Mutating an antibody Fv against a nuclear transport factor 2 family protein

The target was a nuclear transport factor 2 family protein from Actinomycetes.

Target sequence: MTAPSTGNTASTGYTPSPTDVAGVLAWFENFDALAVAKDVEAMADQAMFPLNEVSDGKAESYDRARYIAQMTSELGGSEQVDMVSVRTPTFLNENLVFVVTDATITVGDSSQQVRYGDLLVKCAGDWKFQTMVQGGWTDF

Starting Fv: VH: QVQLQQSGAELARPGASVKLSCKASGYSFRFLNVQWLKQRPGQGLEWIGAIKFKFGITKFTQKFKDKATLTADKSSTTAYMQLSSLASEDSAVYYCARMFVFFPELNYWGQGTTLTVSS VL: QAVVTQESALTTSPGETVTLTCRSSTGAVTTSNKANWVQEKPDHLFTGLIGGTSKRAPGVPARFSGSLIGDKAALIITGAQTEDEAIYFCALKYDNVSVFGGGTKLTVL

Folding the sequences together gives this model.
Amino acid sequence: MTAPSTGNTASTGYTPSPTDVAGVLAWFENFDALAVAKDVEAMADQAMFPLNEVSDGKAESYDRARYIAQMTSELGGSEQVDMVSVRTPTFLNENLVFVVTDATITVGDSSQQVRYGDLLVKCAGDWKFQTMVQGGWTDF
Amino acid sequence: QVQLQQSGAELARPGASVKLSCKASGYSFRFLNVQWLKQRPGQGLEWIGAIKFKFGITKFTQKFKDKATLTADKSSTTAYMQLSSLASEDSAVYYCARMFVFFPELNYWGQGTTLTVSS
Amino acid sequence: QAVVTQESALTTSPGETVTLTCRSSTGAVTTSNKANWVQEKPDHLFTGLIGGTSKRAPGVPARFSGSLIGDKAALIITGAQTEDEAIYFCALKYDNVSVFGGGTKLTVL
Repeated sequence: MTAPSTGNTASTGYTPSPTDVAGVLAWFENFDALAVAKDVEAMADQAMFPLNEVSDGKAESYDRARYIAQMTSELGGSEQVDMVSVRTPTFLNENLVFVVTDATITVGDSSQQVRYGDLLVKCAGDWKFQTMVQGGWTDF
Repeated sequence: QVQLQQSGAELARPGASVKLSCKASGYSFRFLNVQWLKQRPGQGLEWIGAIKFKFGITKFTQKFKDKATLTADKSSTTAYMQLSSLASEDSAVYYCARMFVFFPELNYWGQGTTLTVSS
Repeated sequence: QAVVTQESALTTSPGETVTLTCRSSTGAVTTSNKANWVQEKPDHLFTGLIGGTSKRAPGVPARFSGSLIGDKAALIITGAQTEDEAIYFCALKYDNVSVFGGGTKLTVL
């Protein structure tokens, strides 16, 4: 069992291996592929319920049925929205990882960079998406 | 191709209510915000309010907070504005305009709906 | 309630550079006011030109640009053309509420 050896301000008690980090990144590659395929049932299988979406001053909790309804609607448009993502995991411990995503969203010829966060929770050996955190969703 | 299609002209009596629609064809509603604007004859534009489809969150100019109600139908990607307690000053052309979350330059306008309130 | 003020009318000639301004009653305009510029042509034809102070909408000619100049937001038309004759509105955002100016009627002689 290896713990961080740093002083009292930086110690977290868990240092992920390169394999742990790669596993989280692979999980996101799979989740992104499910979203591209619009396989909402399979996406829901990747979630722990209740699932939270948190924004500036707003939070929602979803059961599985509500999540499926929400994602079916969100993925139902015909407008081409391209996303290129770079993800940076931060393990809180072996069972909890917060992942910051820096993404470039492209709609037609317009492009914008965004940042959001996700909490993944290990459930029976599998990562599950439990919380999405994104600022700017309450801004008009 | 993104388009906004507004409902047709309305004629109403004072004290009635009217519900205007704005269909946002071709959008992923995840990023869709619809704002509503009022233009009286010979006047500038007044911003009424906006709705985010994702959470149904609304924001209004104070003047319109008790006049307008904004809703959205996610399955049809249609925004609605209900105007209540109509009076002659509510006679105007009403516009919906699409805003894209994170893309302020993507601001597309509907064709407008004329509302006439007369006795 | 904030008041947004624009020139009521400006006249220019083809080929000239003209600057339209947008002033806030609350103080200097900053990027947090997310200045938005919209063109109105006859028969209520509205076209978004600039959002977020300076980002040009797709398909809008390069002669249109947006910036902050002094304490104001500005729409600059570099080399005005006769088809640019229109009414130009700015909107400034305050705590997620947009406030429109009265519009500037631009005449191109």

All structures and binding effects described here were computed rather than measured.

The first mutant carried H:p.Lys52Tyr in CDR-H2 (H: and L: mark the heavy and light chains, target residues have no prefix, and each chain is numbered sequentially). The lysine had lain along Trp137 to Phe140, hydrogen bonding to their backbone. The mutant ranked higher and became the working design. The pose shifted, and the tyrosine rested against Trp137 and Thr138, suggesting that this partly aromatic loop preferred an uncharged neighbour here.

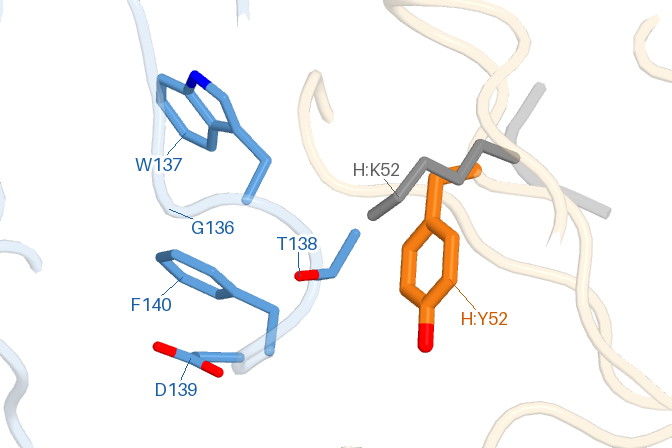
H:p.Lys52Tyr beside Trp137 to Phe140, with the old side chain gray, the new one orange and target residues blue. The close-ups each come from a single predicted structure, whose polar contacts are dashed; the description keeps to bonds found in a majority of the models.

Next came H:p.Arg30Lys + H:p.Phe100Leu + H:p.Val101Thr + H:p.Phe102Tyr. In CDR-H1, H:Arg30 had touched Glu74; in CDR-H3, H:Phe100 and H:Val101 had met Phe140, and H:Phe102 had met Gln112. The set was predicted to be advantageous and was kept. The pose moved again: H:Lys30 paired with Glu74, H:Thr101 bonded to the Trp137 backbone, and H:Leu100 made little contact. H:Tyr102 lay against Ile105 and Val114 and hydrogen bonded to Gln134 and the Gly135 backbone. A ring with a polar tip plausibly suited this mixed surface, although no mutation was tested alone.

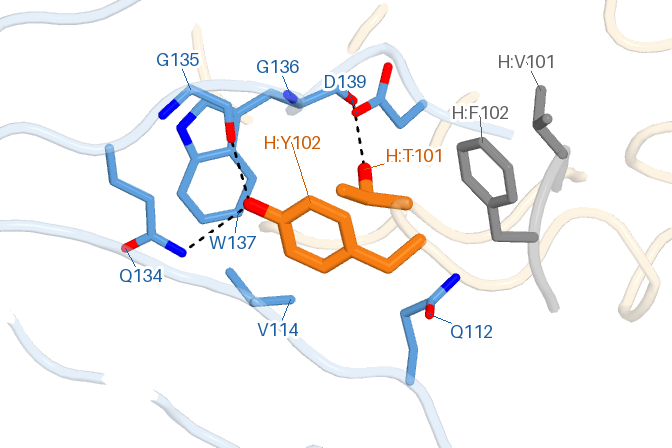
H:p.Phe102Tyr + H:p.Val101Thr near Val114, Gln134 and Trp137, with the old binder laid onto the new pose.

H:p.Lys30Arg + H:p.Leu100Phe + H:p.Thr101Ile + H:p.Tyr102Phe revisited the same positions and their links to Glu74, Gln134, Gly135 and Trp137. It came out far behind in the prediction. H:Phe102 still reached Val114 and H:Ile101 reached Trp137, but the hydrogen bonds and the H:Lys30 salt bridge were gone. Nonpolar contact apparently could not replace them.

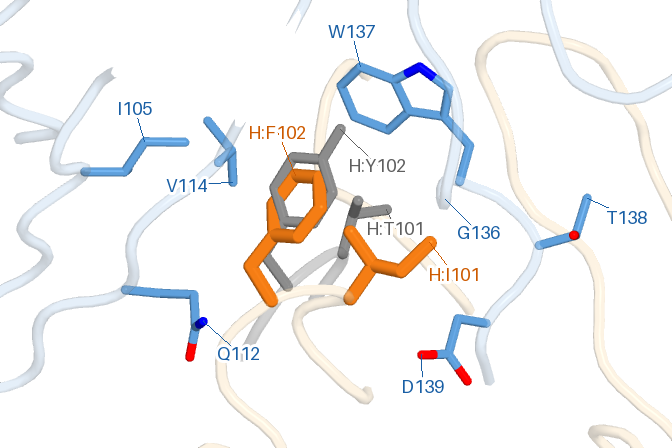
H:p.Tyr102Phe + H:p.Thr101Ile near Gln112, Val114 and Trp137.

In H:p.Ser28Asn + H:p.Asn33Gln + H:p.Tyr52Ala + H:p.Leu106Ile, the old residues had contacted, respectively, the Glu74 backbone, Phe140, both Thr138 and Phe140, and Val107. This mutant ranked higher and became the working design. H:Asn28 met Val81, H:Gln33 bonded to the Asp139 backbone, H:Ala52 touched Phe140, and H:Ile106 had no lasting partner. The longer glutamine and smaller alanine may together have fitted the target's terminal loop better.

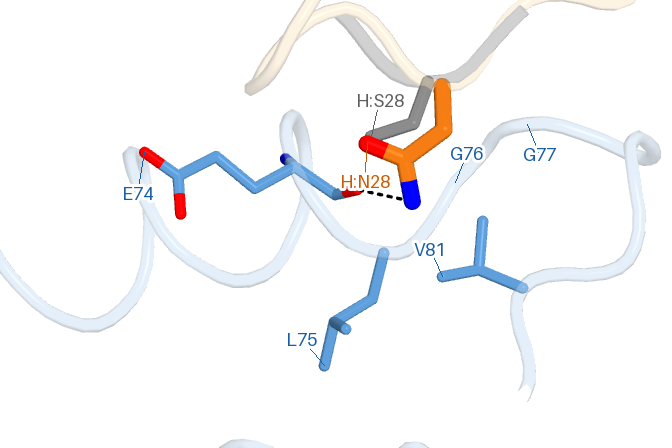
H:p.Ser28Asn near Glu74, Gly77 and Val81.

Another mutant combined H:p.Phe55Asn + H:p.Arg98Lys + H:p.Tyr102Ser + H:p.Phe103Ser. H:Phe55 had covered Glu53, Ser55, Lys58, Glu60 and Trp137, H:Arg98 had paired with Glu79, and the CDR-H3 rings had covered strand residues between Ile105 and Val114. The change was expected to hurt greatly. H:Asn55 kept only Trp137, the salt bridge disappeared, and both serines merely grazed the target, probably being too small to replace the rings.

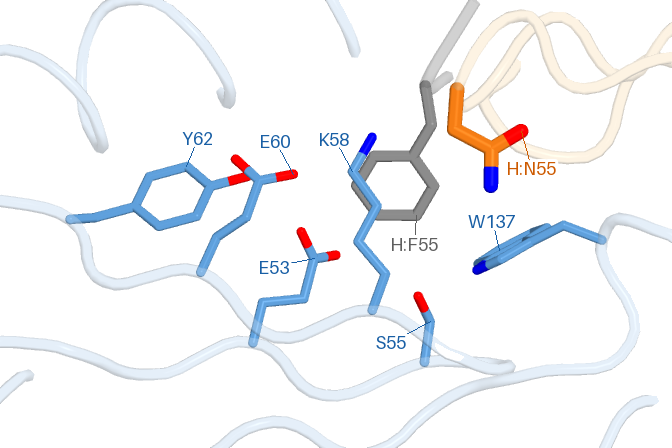
H:p.Phe55Asn near Glu53, Lys58, Glu60 and Trp137.

H:p.Lys30Arg + H:p.Ala52Thr + H:p.Met99Arg + H:p.Thr101Ile replaced residues that had touched Glu74, Trp137 and Phe140. It was predicted to be tolerated, with no clear gain, and was not adopted. H:Arg30 and H:Arg99 formed salt bridges with Glu74 and Asp139, while H:Thr52 and H:Ile101 met Trp137. The new charge pairs may only have repaid the cost of shedding water.

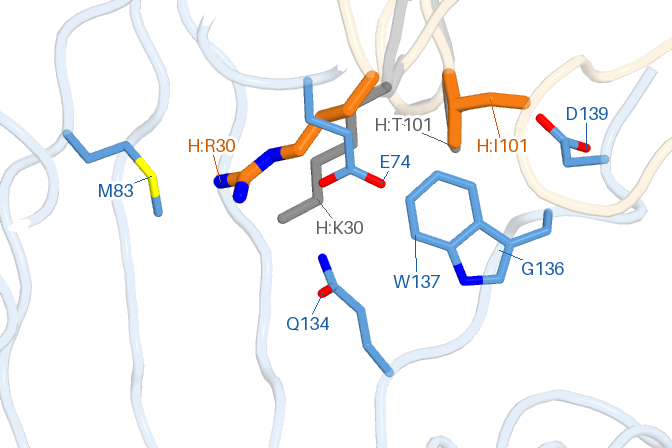
H:p.Lys30Arg + H:p.Thr101Ile near Glu74, Trp137 and Asp139.

The next combination was H:p.Gln33His + H:p.Phe55Tyr + H:p.Ile57Tyr + H:p.Tyr102Thr. H:Gln33 and H:Ile57 had flanked Phe140, H:Phe55 had covered the Glu53 region, and H:Tyr102 had bonded to Gln134 and Gly135. The mutant ranked far lower. The new tyrosines hydrogen bonded to Glu53, Ser55 and Asp56, but H:Thr102 touched only Gln112. Added bonds in CDR-H2 seemingly could not offset the losses in CDR-H3.

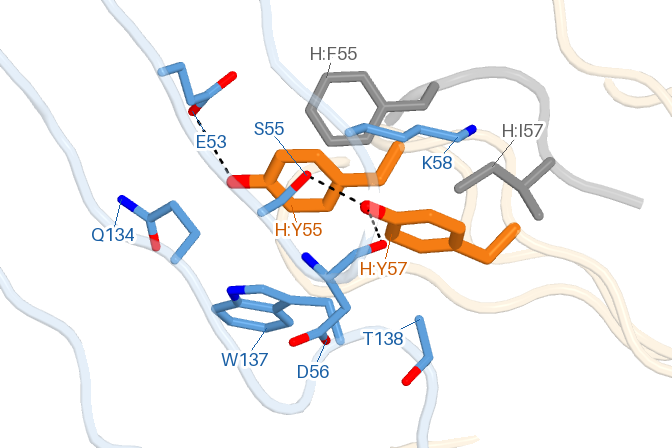
H:p.Phe55Tyr + H:p.Ile57Tyr near Glu53, Ser55, Asp56 and Lys58.

H:p.Gly26Tyr + H:p.Phe55Leu + H:p.Arg98Lys + H:p.Tyr102Leu altered the glycine and arginine that held Glu79, along with the rings facing Glu53 and Gln134. It was predicted to be severely damaging. H:Tyr26 met Gly77 and Ser78, and H:Lys98 kept the salt bridge. However, H:Leu55 covered less of the strands and H:Leu102 made no hydrogen bonds, so hydrophobic character alone was probably insufficient.

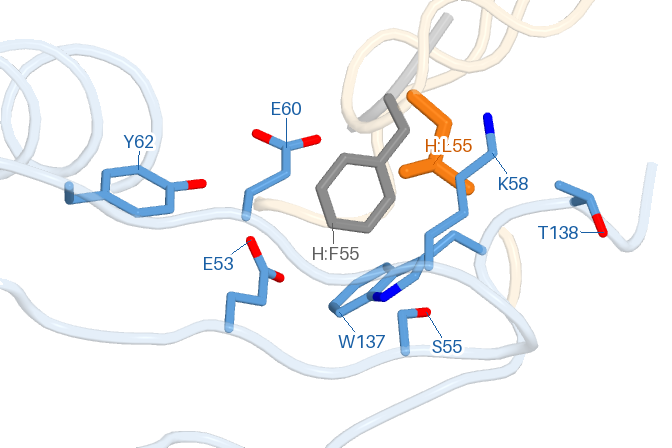
H:p.Phe55Leu near Glu53, Lys58 and Trp137.

H:p.Gly26Asn changed only the CDR-H1 glycine whose backbone bonded to that of Glu79. It came out level in the prediction and was not kept. The asparagine preserved that bond, which needs no particular side chain, and added one to Ser78 that was perhaps too exposed to matter.

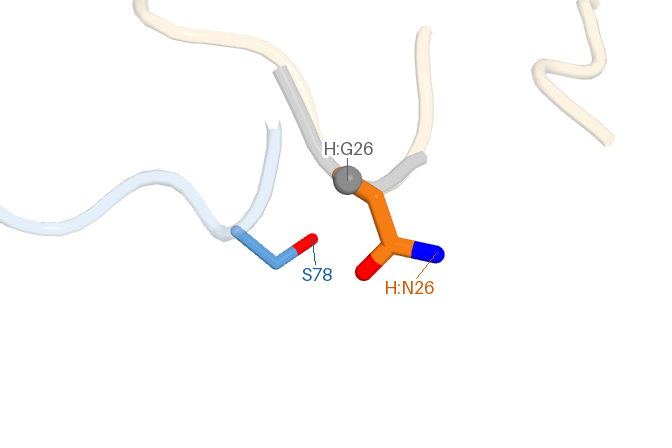
H:p.Gly26Asn beside Ser78.

In H:p.Lys30Arg + H:p.Phe55Leu + H:p.Leu100Phe + H:p.Tyr102Trp, the old residues had contacts including Glu74, Glu53, Val107 and Gln134, respectively. The mutant ranked lower. H:Leu55 lost strand contacts, while H:Phe100 added Glu79 and Val81. H:Trp102 still covered Ile105 and Val114 but lacked the tyrosine's bonds to Gln134 and Gly135, suggesting that a larger ring was only a partial substitute.

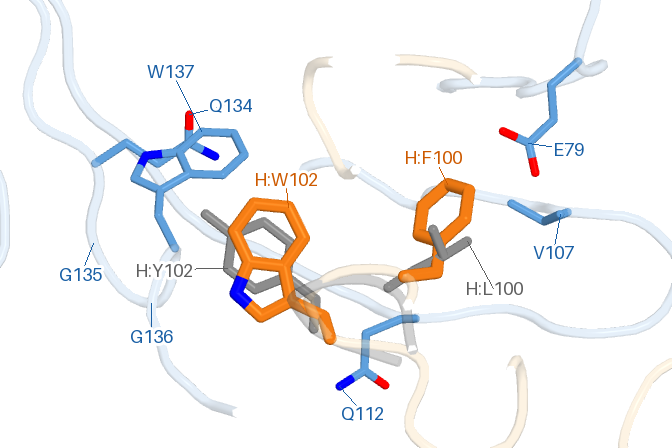
H:p.Tyr102Trp + H:p.Leu100Phe near Glu79, Val107, Gln112 and Gln134.

Both chains changed in H:p.Gln33Lys + H:p.Tyr102Ser + H:p.Glu105Leu + L:p.Pro58Ile. The heavy-chain residues had bonded to Asp139, Gln134 and Ser110, respectively, and the CDR-L2 proline had rested on Asp109 and Ser110. The prediction placed this mutant far behind. H:Lys33 found backbone partners and L:Ile58 kept Asp109, but H:Ser102 reached only Gln112 and Gln113, and H:Leu105 had no stable contact. A looser CDR-H3 fit was a likely cause.

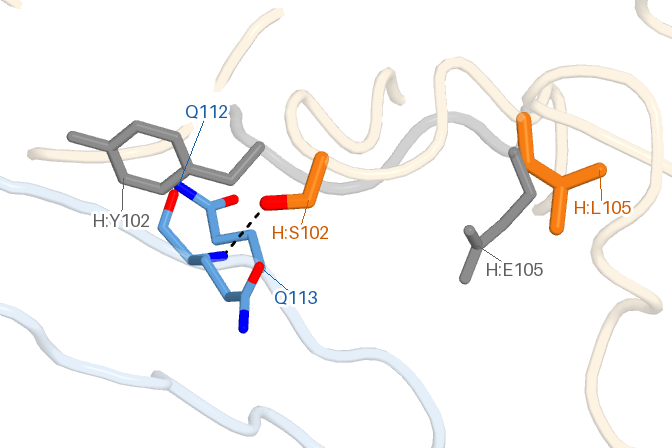
H:p.Tyr102Ser + H:p.Glu105Leu near Gln112 and Gln113, with the old binder laid onto the new pose.

H:p.Phe103Leu singled out the CDR-H3 ring that spanned Ile105, Val107, Ser110, Ser111 and Gln112. This mutation was predicted to be highly damaging. Leucine retained Val107, Ser110 and Ser111 but lost Ile105 and Gln112. The broad, flat ring apparently bridged these strands in a way that a smaller, branched side chain could not.

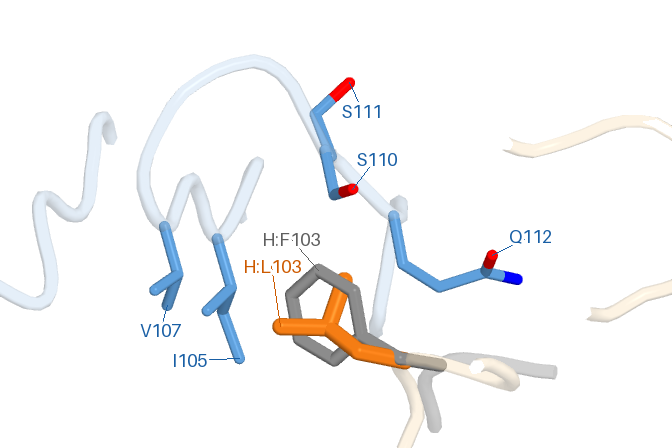
H:p.Phe103Leu near Ile105, Val107 and Gln112.

H:p.Tyr27Ala removed a CDR-H1 ring that had only brushed Gly77 and Glu79. It was predicted to be tolerated, and the working design stayed unchanged. Alanine made the same faint contacts, so this aromatic residue probably contributed little to the interface.

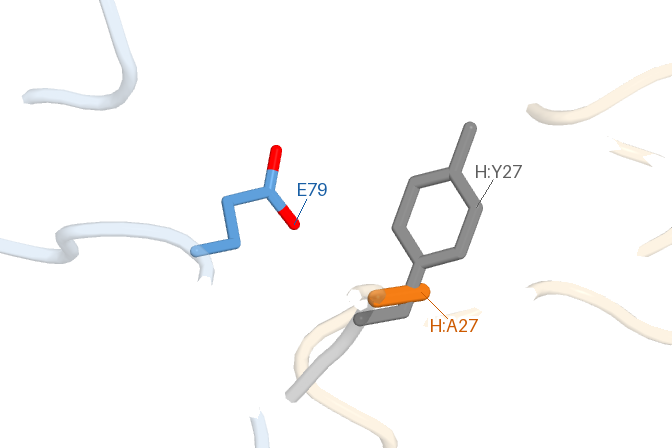
H:p.Tyr27Ala beside Glu79.

Then came H:p.Phe31Leu + H:p.Phe103His + H:p.Pro104Ile + L:p.Asn96Gly. Both phenylalanines had touched Ile105, the proline had grazed Gln112, and the CDR-L3 asparagine had bonded to the backbone of Thr138 and Phe140. The mutant ranked much lower. None of the replacements made more than slight contact, so the penalty may have been shared among several sites.

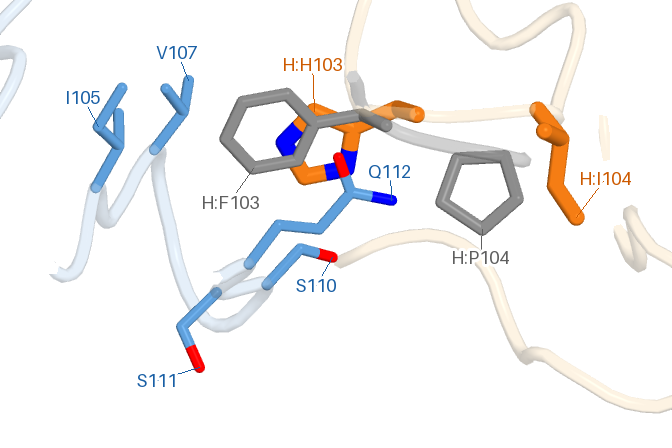
H:p.Phe103His + H:p.Pro104Ile near Ile105, Val107 and Gln112.

H:p.Asn28Ser + H:p.Lys30Arg + H:p.Tyr102Phe + H:p.Phe103Leu changed CDR-H1 residues at Val81 and Glu74 and the CDR-H3 rings at Ile105. It was expected to hurt substantially. H:Ser28 and H:Arg30 made polar contacts with Glu74, but neither new CDR-H3 residue reached Ile105, and the bonds to Gln134 and Gly135 vanished. Given its effect alone, H:p.Phe103Leu could have explained much of the decline.

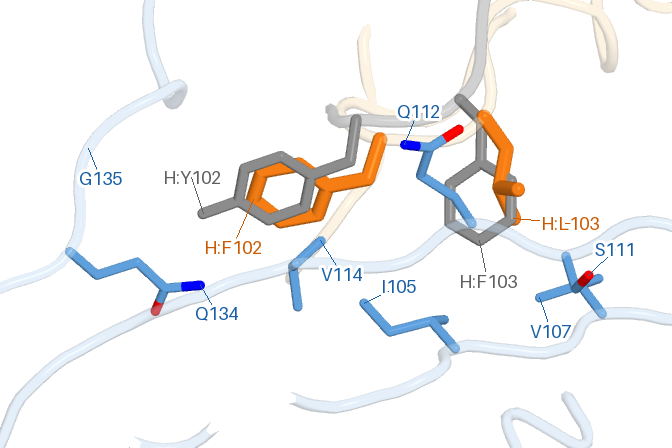
H:p.Tyr102Phe + H:p.Phe103Leu near Ile105, Val114 and Gln134.

In H:p.Lys54Gly + H:p.Met99Leu + H:p.Phe103Ile + L:p.Asn96Gly, the CDR-H2 lysine had formed salt bridges with Glu53 and Glu74, the phenylalanine had spanned Ile105 to Gln112, and the others had contacted Phe140. This set came out far behind in the prediction. H:Ile103 kept only Gln112, and the other replacements scarcely engaged the target. Lost charge pairing and lost packing probably both contributed.

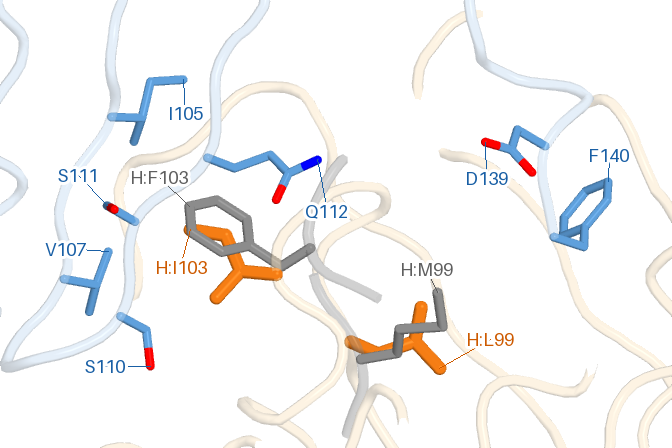
H:p.Phe103Ile + H:p.Met99Leu near Val107, Gln112 and Phe140.

L:p.Lys93Glu reversed the charge of a CDR-L3 residue that had lain against Phe140 and bonded to its backbone. It was predicted to be strongly damaging. The glutamate hardly reached Phe140, and L:Asn96 also lost its hydrogen bonds. Because Phe140 ends the modelled chain and follows Asp139, repulsion from this acidic terminus was a plausible explanation.

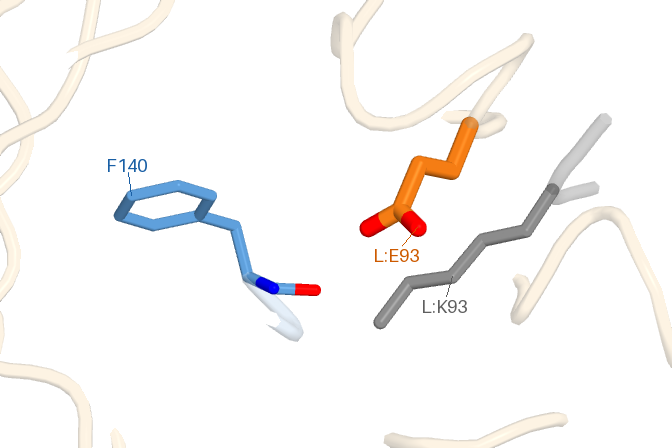
L:p.Lys93Glu beside Phe140.

The best design overall was the fourth mutant, which ranked far higher than the start and had a confidently predicted interface. It carried H:p.Ser28Asn + H:p.Arg30Lys + H:p.Asn33Gln + H:p.Lys52Ala + H:p.Phe100Leu + H:p.Val101Thr + H:p.Phe102Tyr + H:p.Leu106Ile.

Final Fv: VH: QVQLQQSGAELARPGASVKLSCKASGYNFKFLQVQWLKQRPGQGLEWIGAIAFKFGITKFTQKFKDKATLTADKSSTTAYMQLSSLASEDSAVYYCARMLTYFPEINYWGQGTTLTVSS VL: QAVVTQESALTTSPGETVTLTCRSSTGAVTTSNKANWVQEKPDHLFTGLIGGTSKRAPGVPARFSGSLIGDKAALIITGAQTEDEAIYFCALKYDNVSVFGGGTKLTVL

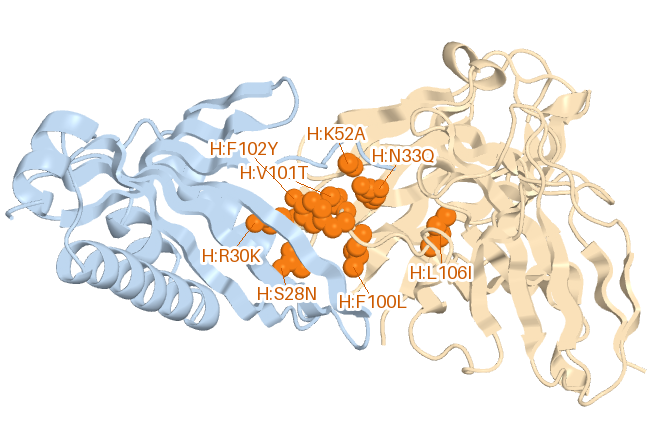
The final complex, with the target pale blue, the binder pale orange and side chains that differ from the start as orange spheres.

Against this target, the predictions favoured adjacent aromatic residues in CDR-H3: H:Phe103 across Ile105, Val107 and Gln112, and H:Tyr102 on Ile105 and Val114, with hydrogen bonds to Gln134 and Gly135. They also favoured the positive L:Lys93 at Phe140. Single mutations supported H:Phe103 and L:Lys93, whereas the case for H:Tyr102 rested on combinations, all of which ranked lower when they replaced it.

Less directly, the predictions favoured the rings of H:Phe31 and H:Phe55 around Trp137, positive side chains at H:Lys54 and H:Arg98 facing the target's glutamates, and the amides of H:Gln33 and L:Asn96 along its terminal backbone, with an uncharged residue at H:52. Positions H:26 and H:27 allowed the changes tried. The moves to avoid were shrinking the CDR-H3 rings, placing an acid at L:93, and giving up central packing in exchange for extra polar contacts elsewhere.